Scientist: An aspartate at the end of an acidic loop marks this site on a Ras-associating domain-containing protein from Biomphalaria. Our binder is a nanobody, numbered sequentially rather than by an antibody scheme.

The target is: MADISRAEASKDGHIAARIIYPNGSQLKKQLPLVDRDGDDMTYGEIKKNLLAEQEPGLDPKSYYLVLIEENNCIMPDDAYIVDSLQQLLLKTPPTFTFQRK

The starting nanobody is: QVQLQESGGGLVQAGGSLRLSCAASGNISSIVGMGWYRQAPGKERELVASIILDVSITYADSVKGRFTISRDNAKNTVYLQMNSLKPEDTAVYYCAARPYGSGGLKFNGVEAFSYWGQGTQVTVSS

The two are predicted to dock like this:
């Protein structure tokens, strides 16, 4: 039961996350594991897409994406979401925010 | 190290069914995903189905609707239920596992999967 429910919440190659944006808004988003070319998705691409969608005037290069539950761990732009899944799945859901560089 | 052991291959008539099993042992916590690939003579190894934890299931277009991948986490075992088998499904089927830290490759590419079983033959007769 619980495993099936968790799988349904994260299915179709996405992981559910709560995002706290620089403007203070908080939204639930589905973060993809793979990009449109079939390559492993990076946190840099995720960060860029999240800001473009909700705060398009902000420069993604001016912010770190951080995972709050892991002591505001900075997610490097060239790191891959698939390699973080063990950490992320311990959260219900994981929470990311942005820190100004 | 991770060891993978396939079972369940064999000879079956077209339209029939088989169920493949792949048991994983060793350092299970180091793998993020498992899957099935197949290779027919003279062809490259191709993805059949993959399962990444409880987050992502992928099928090759040629098997969608006929094959189902599933996982029993308690047994560290992945299954491939193969229904409505066709002669073109004839191949050696390999279980494979993807470790953490192999990012930067095609998500379901052969190169991202570092562990492989010995393969099990599936033959579908007309």

Colleague: That aspartate is target Asp40, which meets the nanobody's CDR3 loop, while CDR1 and CDR2 reach a helix bearing target Val82, Leu85 and Leu89. All structures and binding effects here are computed predictions, not experimental findings.

Scientist: The starting design is our first baseline. In CDR2, Val55 touches target Ser10, Leu33 and Leu89 and bonds backbone to backbone with Gly13. In CDR3, Gly104's backbone hydrogen-bonds to target Asp40. Does Val55Phe/Gly104Arg improve or spoil binding?

Colleague: It is predicted to spoil it badly, leaving no reliable pose. Either larger side chain could crowd the interface.

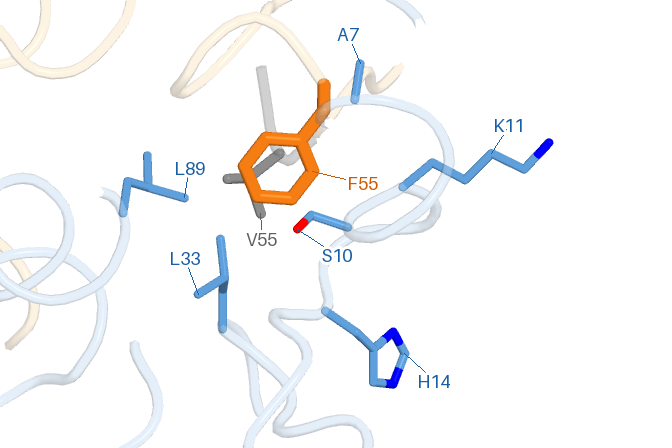
Val55Phe on the baseline pose, with the old side chain gray, the new one orange, and target residues including Ser10, Leu33 and Leu89 blue. These views use one predicted model apiece and draw its polar contacts as dashes; a bond that most other predictions lack is treated as absent in the text.

Scientist: CDR2's Asp54 grazes target Ser10 and Leu89. CDR3's Phe107 rests against target Leu33, Val34 and Val82, with a backbone bond to Gly38. Is Asp54Lys/Phe107Thr a better binder?

Colleague: No, it is predicted to be far poorer, with no settled placement. Threonine probably cannot cover that hydrophobic patch, though the charge reversal may also matter.

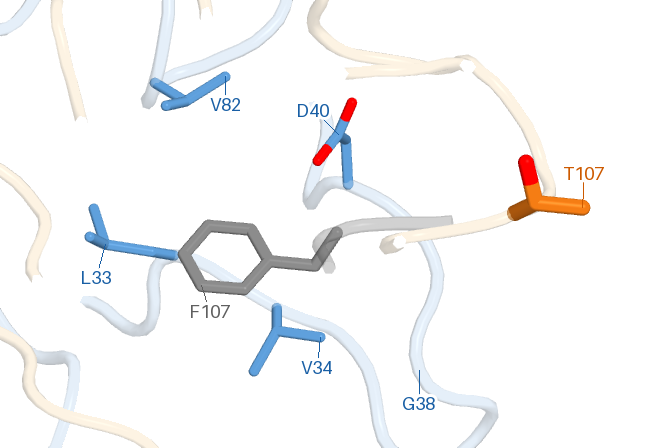
Phe107Thr on the baseline pose, near target Leu33, Val34 and Val82.

Scientist: In CDR3, Arg98 forms a salt bridge with target Asp40 and touches Val82, while Gly103's backbone bonds to target Asp83. Which way would Arg98Tyr/Gly103Met move binding?

Colleague: Sharply downward, the prediction says, and the complex becomes uncertain. Tyrosine cannot replace the positive charge, and methionine may hinder the loop's turn.

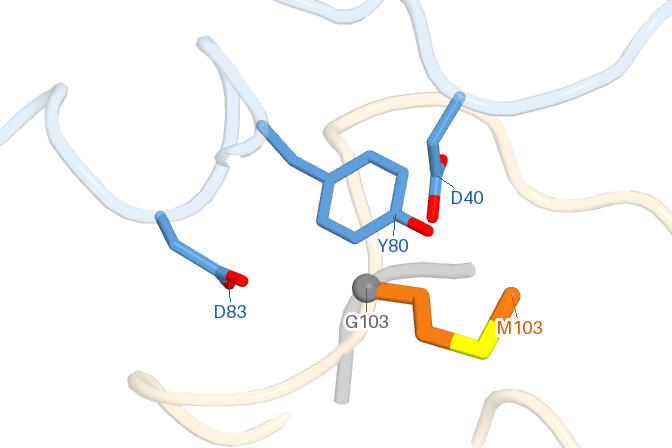
Gly103Met on the baseline pose, near target Asp40, Tyr80 and Asp83.

Scientist: Val55Leu/Leu105Phe changes the valine beside target Leu33, plus a CDR3 leucine whose backbone pairs with that of target Asp40. Weaker or stronger?

Colleague: Much stronger, as modelled, so this becomes the baseline. Leu55 contacts target Leu33 and Leu85, and Phe105 keeps the backbone bond. Binder Asp54 and Ile57 gain hydrogen bonds to target Lys11, although binder Val32, Leu53 and Phe107 lose some helix packing. Leucine's longer reach may reseat CDR2, but neither mutation can be credited alone.

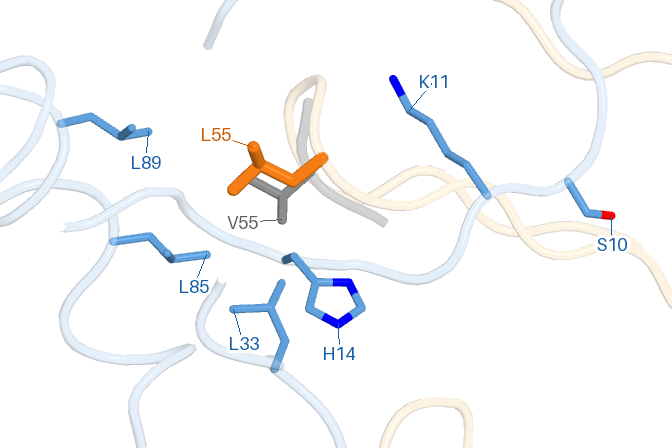
Val55Leu with target Lys11, Leu33, Leu85 and Leu89.

Scientist: Leu55 now lies against target Leu33 and Leu85, and CDR3's Pro99 skims target Asp83. Suppose I claim Leu55Thr/Pro99Ala binds better. Do you agree?

Colleague: I disagree: predicted binding is far worse, without a dependable pose. Threonine offers less hydrophobic surface, and losing proline may loosen CDR3.

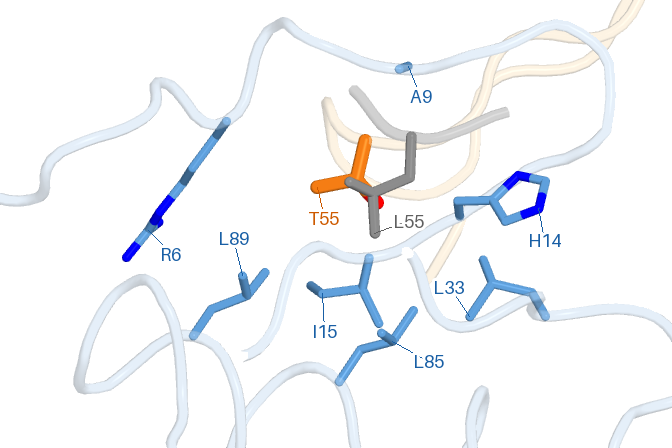
Leu55Thr with target Ile15, Leu33 and Leu85.

Scientist: In CDR2, Ile52 just reaches target Leu85, and Asp54 makes a backbone hydrogen bond to target Lys11. With Ile52Leu/Asp54Arg, is binding increased, decreased or unchanged?

Colleague: Greatly decreased in the prediction, with no clear docking. A long, positive arginine may be unwelcome beside that lysine.

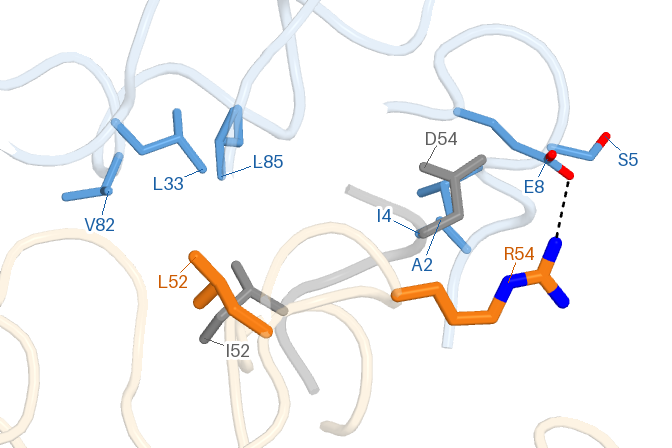
Ile52Leu/Asp54Arg with target Glu8, Leu33 and Leu85.

Scientist: Asp54Phe/Ile57Leu changes both CDR2 residues bonded to target Lys11, which the isoleucine also leans against. Does it help or hurt?

Colleague: It hurts predicted binding severely, and no convincing complex forms. The new shapes may displace the backbone that makes those bonds.

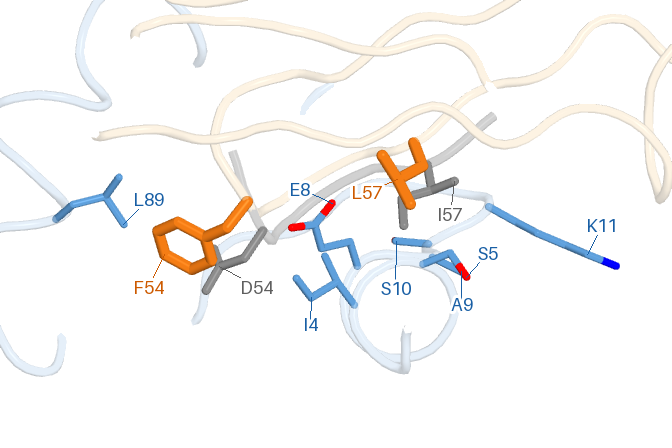
Asp54Phe/Ile57Leu with target Ser10, Lys11 and Leu89.

Scientist: Arg98 pairs with target Asp40. CDR3's Lys106 packs and forms a salt bridge with target Asp39, also bonding to Asp37's backbone. Does Arg98Glu/Lys106Arg beat the baseline?

Colleague: No, it is expected to bind far more poorly, and its position is unresolved. The acidic loop probably repels glutamate, though the lysine swap may contribute.

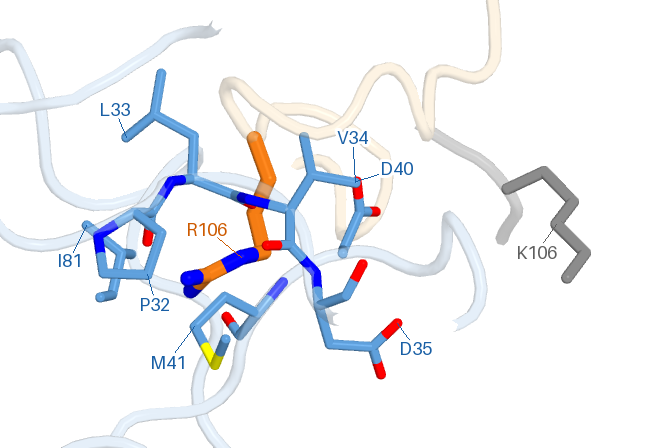
Lys106Arg on the baseline pose, near target Val34, Asp35 and Asp40.

Scientist: CDR2's Leu53 touches target Leu85, next to Asp54's bond with target Lys11. If the baseline acquires Leu53Phe/Asp54Glu, where does binding go?

Colleague: Steeply downward in the model, with no trustworthy pose. Both side chains grow, so crowding is plausible.

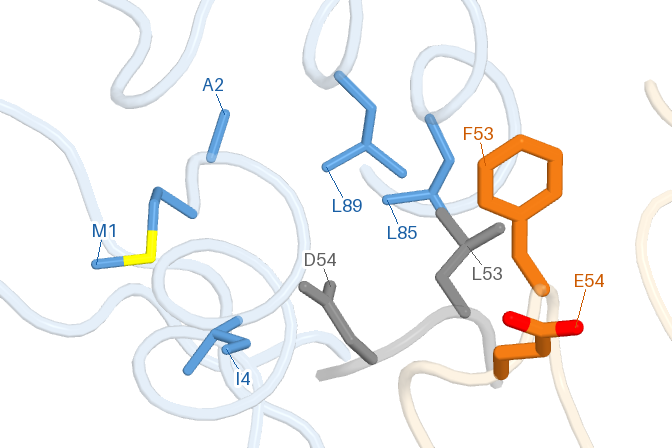
Leu53Phe/Asp54Glu with target Ile4, Leu85 and Leu89.

Scientist: CDR2's Ile51 has no steady target contact, whereas Ile57 holds target Lys11. Would Ile51Gly/Ile57Lys bind more weakly or more strongly?

Colleague: Far more weakly, by prediction, with no definite arrangement. Glycine may remove the loop's internal support, while the new lysine could repel the target's.

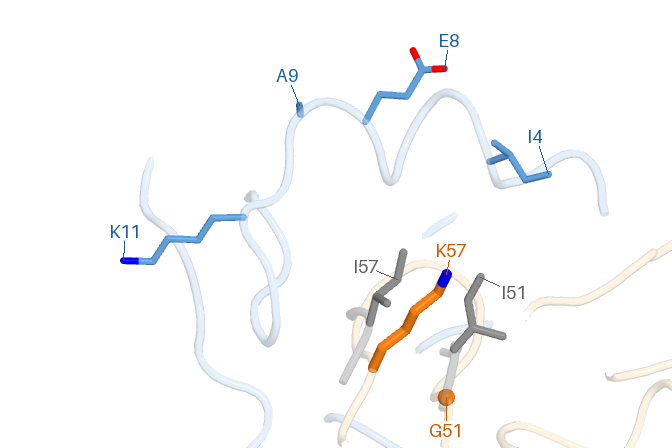
Ile51Gly/Ile57Lys with target Glu8, Ala9 and Lys11.

Scientist: CDR2's Ser56 brushes target Lys11 and Gly13, and Phe105 has its backbone bond to target Asp40. Agree or disagree: Ser56Leu/Phe105Val binds better?

Colleague: Disagree; computed binding is much worse, and the pose is doubtful. Leucine might not fit, or branched valine might strain CDR3, but the contacts don't settle it.

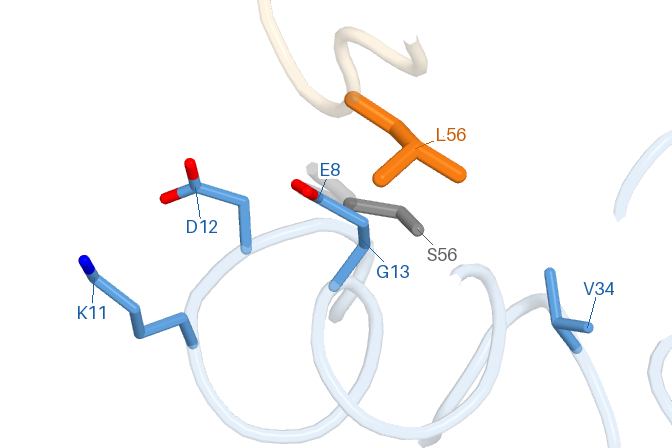
Ser56Leu with target Lys11, Asp12 and Gly13.

Scientist: The backbones of Gly103 and Gly104 bond to target Asp83 and Asp40, respectively. How would you classify Gly103Arg/Gly104Thr?

Colleague: As a large predicted decrease, with no secure placement. Although arginine seems suited to these acids, the loop may need backbone angles that glycine adopts most easily.

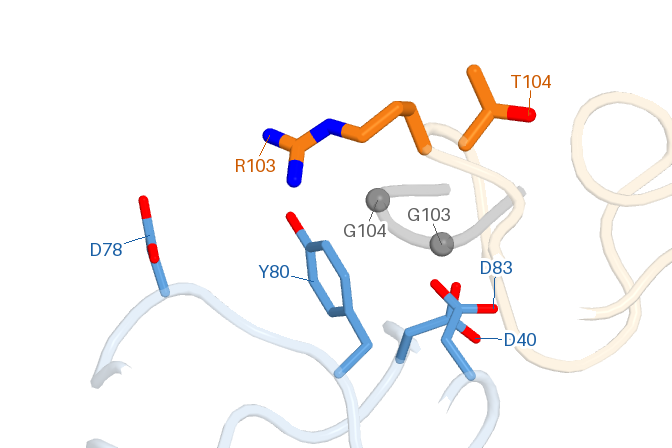
Gly103Arg/Gly104Thr on the baseline pose, near target Asp40, Tyr80 and Asp83.

Scientist: Phe105 bonds to target Asp40, and Lys106 to target Asp37 and Asp39. Does Phe105Tyr/Lys106Arg improve binding or spoil it?

Colleague: It spoils modelled binding badly. Tyr105 still bonds to target Asp40, and Arg106 reaches the backbones of target Asp37 and Gly38, but the Asp39 salt bridge disappears. The pose shifts, breaking hydrogen bonds from binder Ile57 and Tyr59 to target Lys11 and Glu8, respectively. Keeping the charge apparently does not guarantee keeping the geometry.

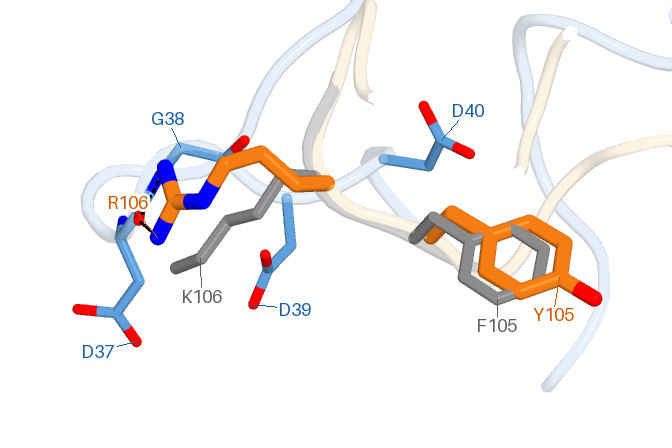
Phe105Tyr/Lys106Arg with target Asp37, Gly38, Asp39 and Asp40.

Scientist: CDR1's Val32 touches target Val82, and Leu53 touches target Leu85. Is Val32Leu/Leu53Glu a better binder than the baseline?

Colleague: Yes, it is predicted to be better, and it becomes the baseline. Leu32 spans target Val82 and Leu85, while Glu53 lies along target Leu85 and Leu89. Binder Leu55 adds target Ile15 and Leu89, and binder Ser29 bonds to target Gln86, though Arg98 leaves target Val82. The pair probably covers the helix more fully, with glutamate packing through its carbon stem.

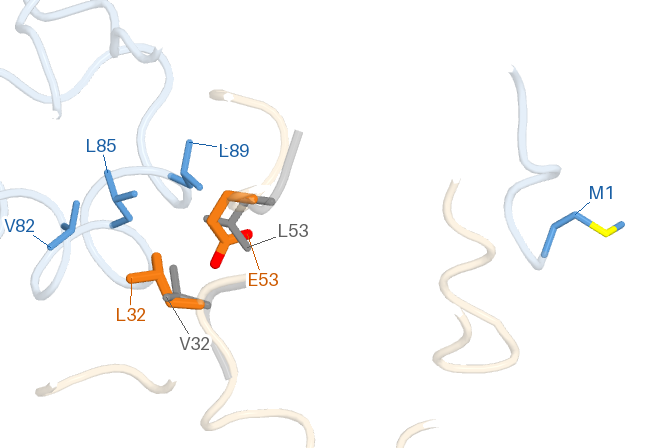
Val32Leu/Leu53Glu with target Val82, Leu85 and Leu89.

Scientist: CDR2's Tyr59 bonds to the backbone of target Glu8, and Phe105 holds target Asp40 through its own backbone. Which direction would Tyr59Phe/Phe105Asn take binding?

Colleague: Upward, as predicted, so both mutations join the baseline. Phe59 trades the hydrogen bond for packing against target Ala9. Asn105 keeps the backbone bonds, suggesting that a ring is unnecessary there. The contacts don't reveal which change helps.

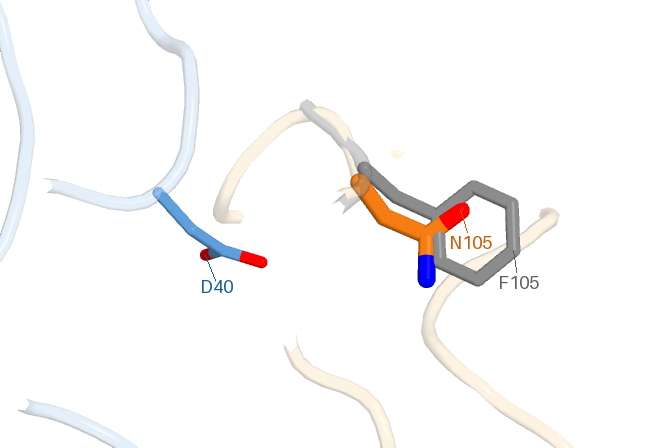
Phe105Asn with target Asp40.

Scientist: Leu55 now nestles among target Ile15, Leu33, Leu85 and Leu89, and Gly103 still bonds to target Asp83. Is Leu55Met/Gly103Leu weaker or stronger?

Colleague: Much weaker in the prediction, lacking a credible pose. Methionine may fit the patch less snugly, or the glycine's replacement may distort CDR3.

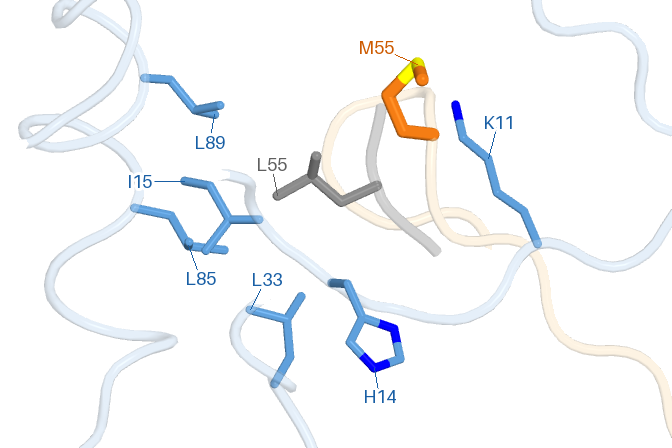
Leu55Met on the baseline pose, near target Ile15, Leu33, Leu85 and Leu89.

Scientist: Phe59 touches target Ala9, and Arg98 retains its salt bridge to target Asp40. Would you agree that Phe59Tyr/Arg98Tyr binds better?

Colleague: No; expected binding is far worse, and the docking is uncertain. Earlier baselines accommodate Tyr59, so the lost salt bridge is the likelier cause, though this variant doesn't isolate it.

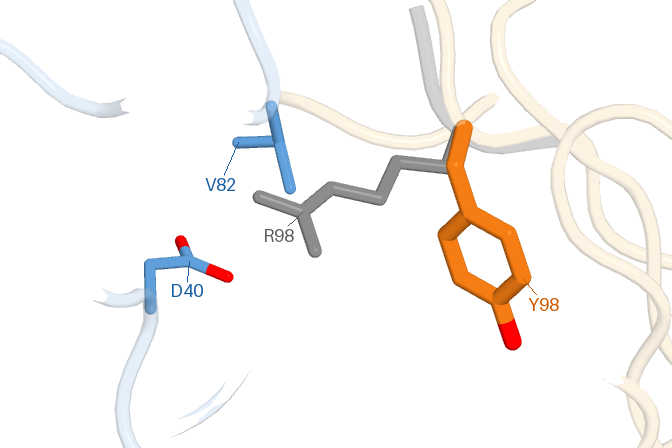
Arg98Tyr on the baseline pose, near target Asp40 and Val82.

Scientist: Leu55 occupies the patch around target Leu33, and CDR3's Gly101 bonds through its backbone to target Asp83. Does Leu55Ile/Gly101Tyr leave binding increased, decreased or unchanged?

Colleague: Heavily decreased, as computed, with no well-defined complex. Isoleucine branches closer to the backbone and may pack differently, while tyrosine may crowd the turn.

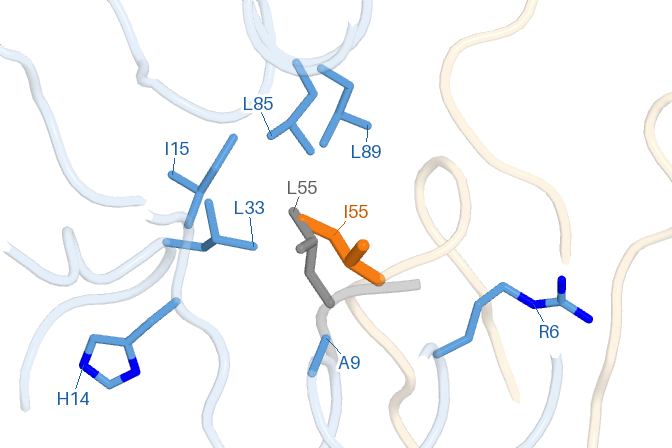
Leu55Ile with target Ile15, Leu33, Leu85 and Leu89.

Scientist: Gly104 bonds to target Asp40, and Phe107 covers target Leu33, Val34 and Val82. Does Gly104Val/Phe107Met improve or spoil binding?

Colleague: It is predicted to spoil it severely, leaving the pose undetermined. Valine could restrict the loop, and flexible methionine may be a poor substitute for a flat ring.

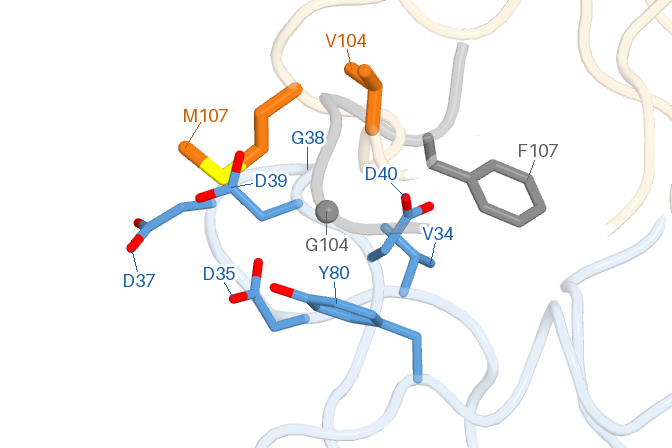
Gly104Val/Phe107Met on the baseline pose, near target Val34, Gly38 and Asp40.

Scientist: Which design comes out best overall?

Colleague: The one carrying Val32Leu/Leu53Glu/Val55Leu/Tyr59Phe/Leu105Asn relative to the start. It is predicted to bind far better than the starting nanobody, with a confidently modelled interface.

Its sequence is: QVQLQESGGGLVQAGGSLRLSCAASGNISSILGMGWYRQAPGKERELVASIIEDLSITFADSVKGRFTISRDNAKNTVYLQMNSLKPEDTAVYYCAARPYGSGGNKFNGVEAFSYWGQGTQVTVSS

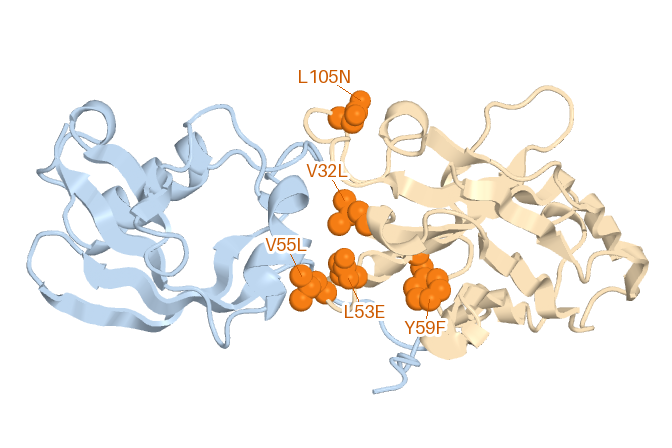
The final complex, with the target pale blue, the binder pale orange, and side chains that differ from the start as orange spheres.

Scientist: So what does this target want from a binder?

Colleague: At the target's hydrophobic surface, the predictions favor leucines at binder positions 32 and 55 and the ring of Phe107, with Glu53 and Tyr100 along the helix. They favor keeping binder Asp54 and Ile57 against target Lys11, with Phe59 beside target Ala9.

At the acidic surface, they favor binder Arg98 and Lys106 for salt bridges to target Asp40 and Asp39. Binder Gly101, Gly103 and Gly104 present their backbones to target Asp83 and Asp40. Binder position 105 also works through its backbone, and leucine, phenylalanine and asparagine all appear there in baselines.

Because the mutations come in pairs, each single-position preference is an inference. Still, the predictions argue against adding side chains to those glycines, disturbing the salt bridges, enlarging binder Asp54, or replacing binder Leu55 or Phe107, even with another hydrophobic residue.